# Replacements in an antibody Fv against a Bifidobacterium AcrR family regulator

The target was an AcrR family transcriptional regulator from Bifidobacterium: MDDQQLDALHKIRVILRYSLTDAGHAKVTRAVEPSLDDPMTFSANMRFWREQLPQMWLQLIDEGAADGSIVTQYPREASQLLALLLNYWLLPHFYPASKAECRHRVQCLATMMEAIGVPLFDDELVELMVNSAIVACESDK

The starting antibody Fv was: VH: QVKLQQSGAEFVKAGASVKLSCKTSGYTRTDDFMHWVKQSPGQGLEWIGEIDPDNGDTNYNQKFKGKATLTVDKSSSTAYMHLNSLTSEDSAVYYCTSGPFYFNSWGQGTTVTVSS VL: DIELTQSPLSLPVSLGDQASISCTSSQSLSYSRFFGLLHWYLQKPGQSPKLLIYTVIIRASGVPDRFSGSGSGTDFTLKISRVEAADLGIYFCSQHQGSTVTFGGGTKLEIK

All structures and binding outcomes here were predicted by computation, not measured.

1. The first mutant was L:F34V (H: and L: mark the antibody's heavy and light chains, each numbered sequentially; target residues have no prefix). In CDR-L1, L:F34 lay against L16, S19, L20, L86, M129 and V135, and its backbone hydrogen-bonded to S19. The predicted effect was negative, so the starting design remained the baseline. The mutant could not be placed reliably on the target, leaving the structural cause unknown.

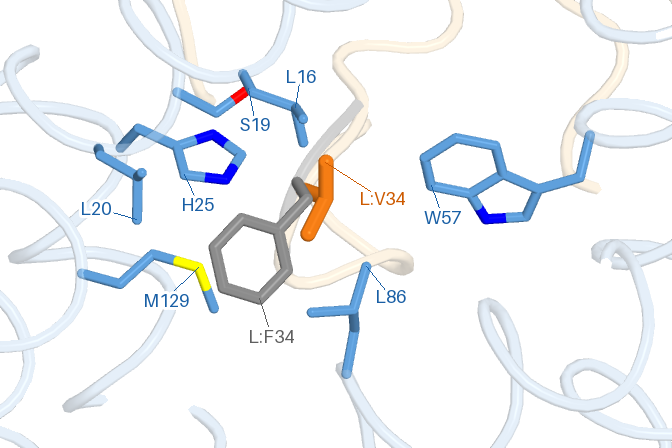
L:F34V, with the old side chain gray, the new one orange, and target residues including L16, S19, L20 and L86 blue. These views use one predicted model apiece and draw its polar contacts as dashes; the text follows the consensus of the predictions, so the two can differ.

2. L:G98Q replaced a CDR-L3 glycine whose backbone hydrogen-bonded to Q52. It was predicted to be neutral and was not kept. The glutamine only grazed Q52, while L:R33 gained a hydrogen bond to the backbone of L86, so losses and gains may have cancelled.

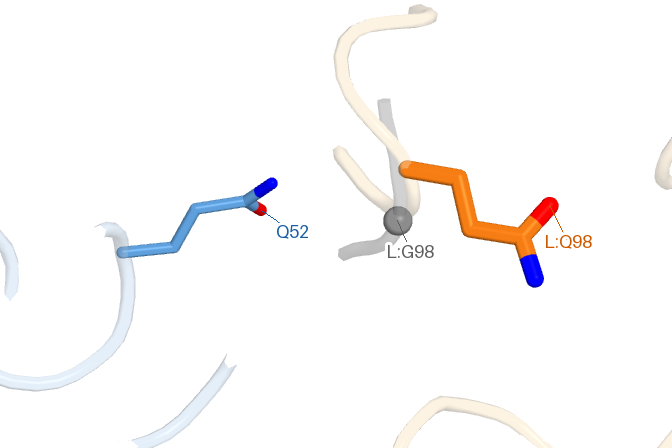
L:G98Q beside target residue Q52.

3. H:P100R changed a CDR-H3 proline that rested on Q55 and Q59. Computed binding went up, and this mutant became the baseline. The arginine lay against Q55 and L58, hydrogen-bonded to Q55 and made a backbone hydrogen bond to Q59. Proline has neither a polar side chain nor a backbone NH, so arginine probably suited these glutamines better.

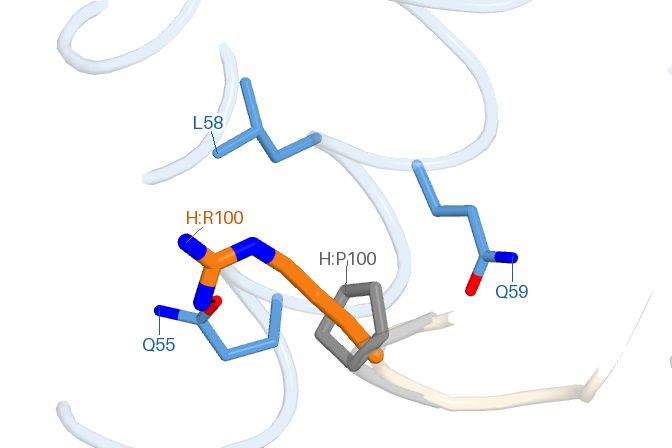
H:P100R with target residues Q55, L58 and Q59.

4. L:S32V altered a CDR-L1 serine in contact with L53. Computed binding stayed about level, and the baseline was retained. Valine reached F48 as well as L53, but the backbone hydrogen bond from L:G98 to Q52 disappeared, possibly offsetting the added nonpolar contact.

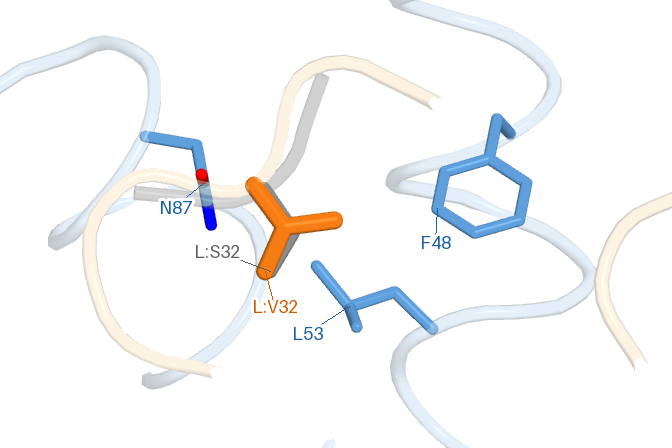
L:S32V among target residues F48, L53 and N87.

5. H:Y102R replaced a CDR-H3 tyrosine that touched Q59, L60 and E63, hydrogen-bonding to E63 and, through its backbone, to Q59. The replacement was predicted to be deleterious and was dropped. Arginine formed a salt bridge with E63 but gave up the packing, and L:Y54 lost its own hydrogen bond to E63. A charge pair apparently could not make up for the ring's fit against this helix.

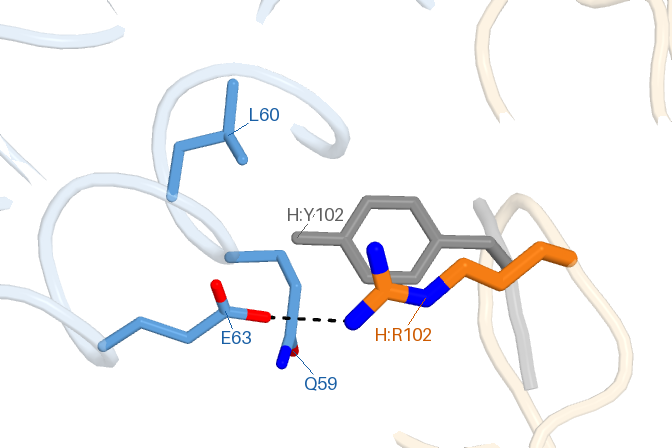
H:Y102R with target residues Q59, L60 and E63.

6. In L:F34P, proline replaced the phenylalanine, which now contacted L16, L20, L86 and M129 and retained its backbone hydrogen bond to S19. The predicted effect was neutral, leaving the baseline unchanged. Proline settled against I15, L16 and W57. An aromatic ring was thus apparently dispensable, perhaps because proline found alternative nonpolar contacts, though why valine fared worse remained unclear.

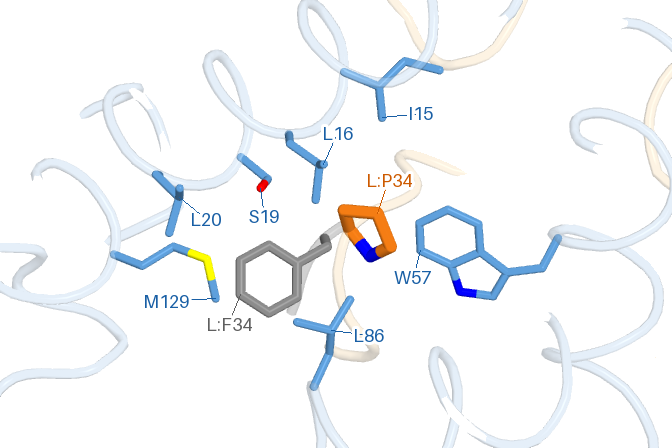
L:F34P with target residues including I15, L16, L20 and W57.

7. L:R59L exchanged a CDR-L2 arginine that only brushed K11. Computed binding was essentially unchanged, and arginine stayed. Leucine was similarly marginal against K11, suggesting that this position contributed little in that baseline.

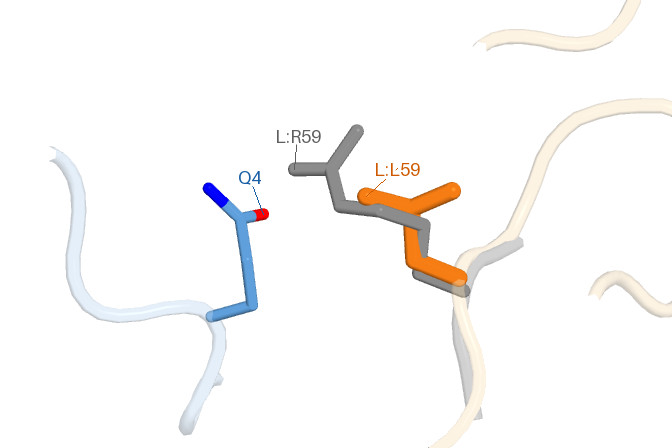
L:R59L near target residue Q4.

8. H:Y102W put tryptophan in place of the tyrosine that lay along Q59, L60 and E63 and hydrogen-bonded to E63. The predicted effect was positive, and the replacement joined the baseline. Tryptophan preserved the backbone hydrogen bond to Q59 and covered M56, Q59 and L60, with no bond to E63. Taken with the arginine mutant, this suggested that broad ring packing mattered more here than a polar link to E63.

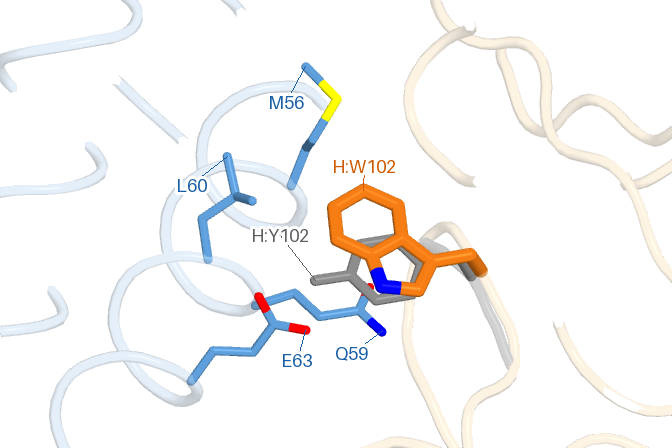
H:Y102W with target residues M56, Q59, L60 and E63.

9. L:Y54G removed a framework side chain that hydrogen-bonded to E63. Computed binding went down, so the tyrosine was retained. Glycine made no lasting contact with the target. The lost hydrogen bond was a likely cause, although removing a large framework ring might also have loosened the neighboring loops.

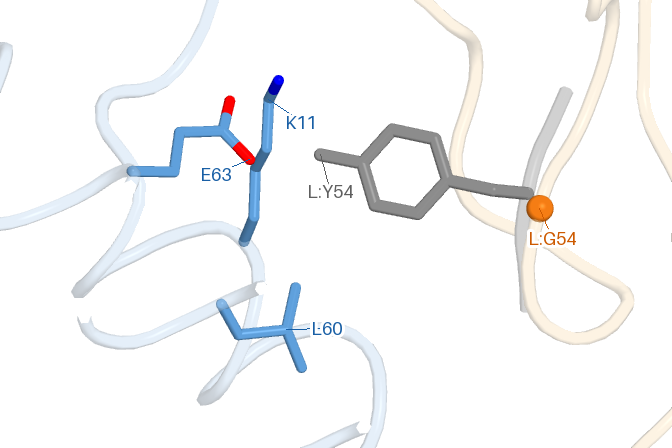
L:Y54G with target residues K11, L60 and E63.

10. H:R100P restored the original proline where arginine touched Q55 and made a backbone hydrogen bond to Q59. This was predicted to be deleterious, and the baseline kept arginine. Proline contacted both glutamines but hydrogen-bonded to neither. The preference for arginine therefore held with either tyrosine or tryptophan at H:102, supporting a role for hydrogen bonding.

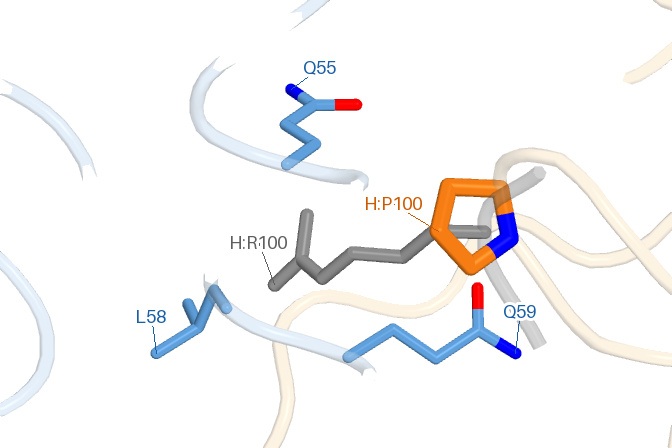
H:R100P beside target residues Q55, L58 and Q59.

11. L:Y31Q changed a CDR-L1 tyrosine that lay against T29, V32, N45 and W49, with a backbone hydrogen bond to W49. The replacement was predicted to be beneficial and entered the baseline. Glutamine kept that bond and leaned on F48, which H:F101 now also reached, while H:R100 gained packing against Q59. The slimmer side chain may have let both loops sit more favorably.

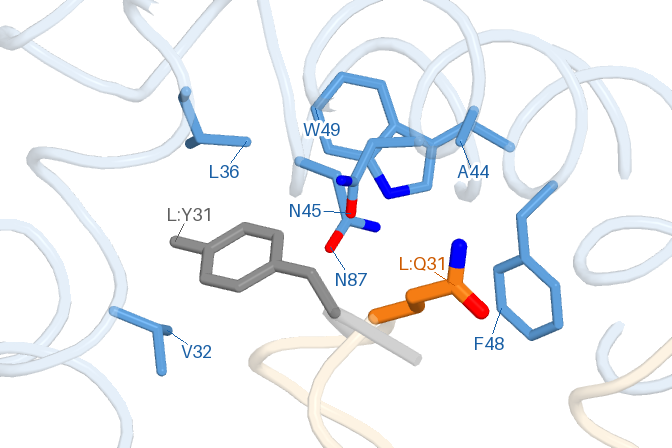
L:Y31Q with target residues including V32, N45, F48 and W49.

12. L:F35I replaced a CDR-L1 phenylalanine nestled among I15, M56, W57 and L60. Computed binding went up, making this mutant the baseline. Isoleucine held on to I15, M56 and W57 but not L60, and L:L37 lost contact with M56. These losses did not explain the gain; a compact, branched side chain may simply have fitted the hydrophobic patch with less strain.

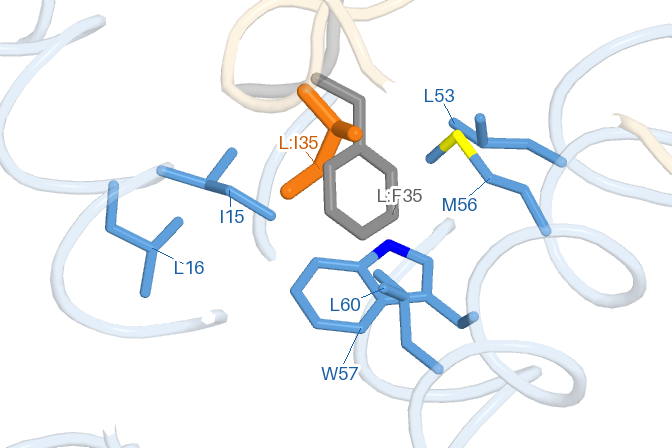
L:F35I among target residues including I15, M56, W57 and L60.

13. H:R29Y altered a CDR-H1 arginine that touched A65 and A66 and hydrogen-bonded to the backbone of A65. With a neutral predicted effect, it was not carried forward. Tyrosine retained only the A66 contact, so the hydrogen bond was probably worth little.

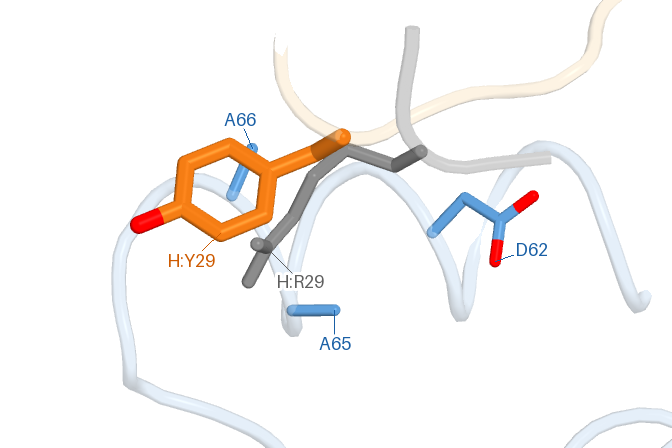
H:R29Y with target residues D62, A65 and A66.

14. L:G36T added a side chain to a CDR-L1 glycine that scarcely reached M56. The predicted effect was negative, and glycine stayed. Threonine found no stable target contact, while H:F101 came away from F48 and Q52, and H:T30 from D62. A branched residue may have distorted the loop and shifted how the heavy chain met the target.

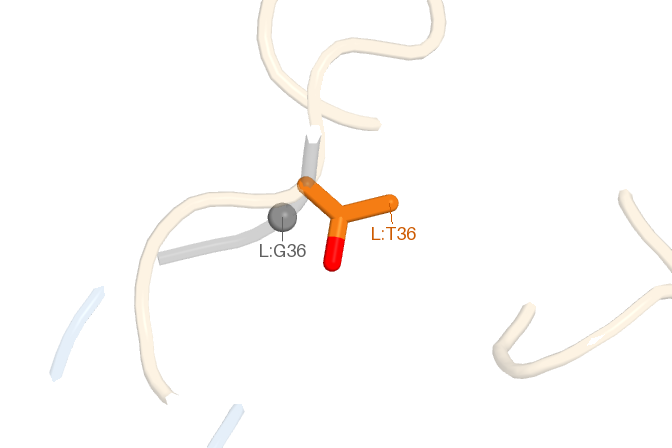
L:G36T, with no target residue near enough to be drawn.

15. H:W102T exchanged the tryptophan that covered M56, Q59 and L60 and made a backbone hydrogen bond to Q59. Computed binding went down, and the baseline stood. Threonine had no persistent contact with the target, and a new salt bridge between H:R100 and D62 evidently did not compensate. All the residues tried at H:102 pointed to a preference for a large aromatic ring.

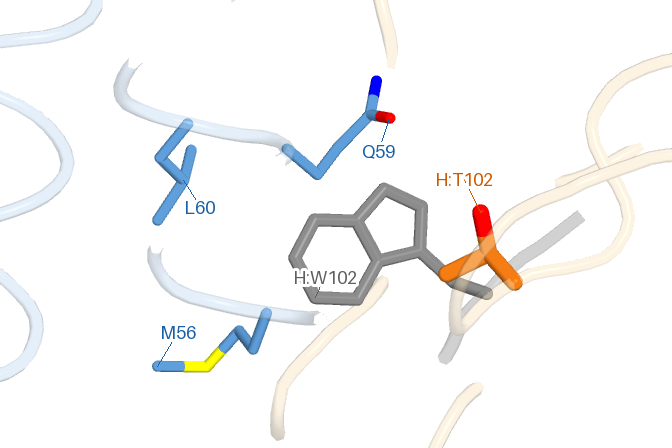
H:W102T with target residues M56, Q59 and L60.

The best design overall was H:P100R+H:Y102W+L:Y31Q+L:F35I, predicted to bind far better than the start: VH: QVKLQQSGAEFVKAGASVKLSCKTSGYTRTDDFMHWVKQSPGQGLEWIGEIDPDNGDTNYNQKFKGKATLTVDKSSSTAYMHLNSLTSEDSAVYYCTSGRFWFNSWGQGTTVTVSS VL: DIELTQSPLSLPVSLGDQASISCTSSQSLSQSRFIGLLHWYLQKPGQSPKLLIYTVIIRASGVPDRFSGSGSGTDFTLKISRVEAADLGIYFCSQHQGSTVTFGGGTKLEIK

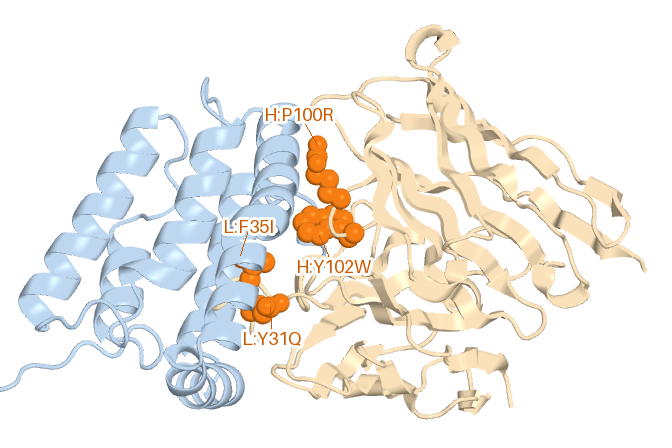
The whole final complex, with the target pale blue, the binder pale orange and side chains that differ from the start as orange spheres.

For this target, the predictions favored an interface carried by CDR-H3 and CDR-L1. Along the helix from Q55 to E63, they favored a hydrogen-bonding arginine at H:100, a large aromatic at H:102, preferably tryptophan, and tyrosine at L:54 to engage E63. In CDR-L1, they preferred glutamine at L:31 beside F48, a compact hydrophobic isoleucine at L:35 against I15, M56 and W57, and glycine at L:36. Either phenylalanine or proline served at L:34 near L16. H:F101 and L:R33 also made extensive modeled contacts, but were never replaced.

The choices that lowered computed binding were proline at H:100, arginine or threonine at H:102, valine at L:34, threonine at L:36 and glycine at L:54. Overall, the predictions favored matching side-chain shape to each patch, with more bulk at H:102 and less at L:31 and L:35, and disfavored trading ring packing for a salt bridge.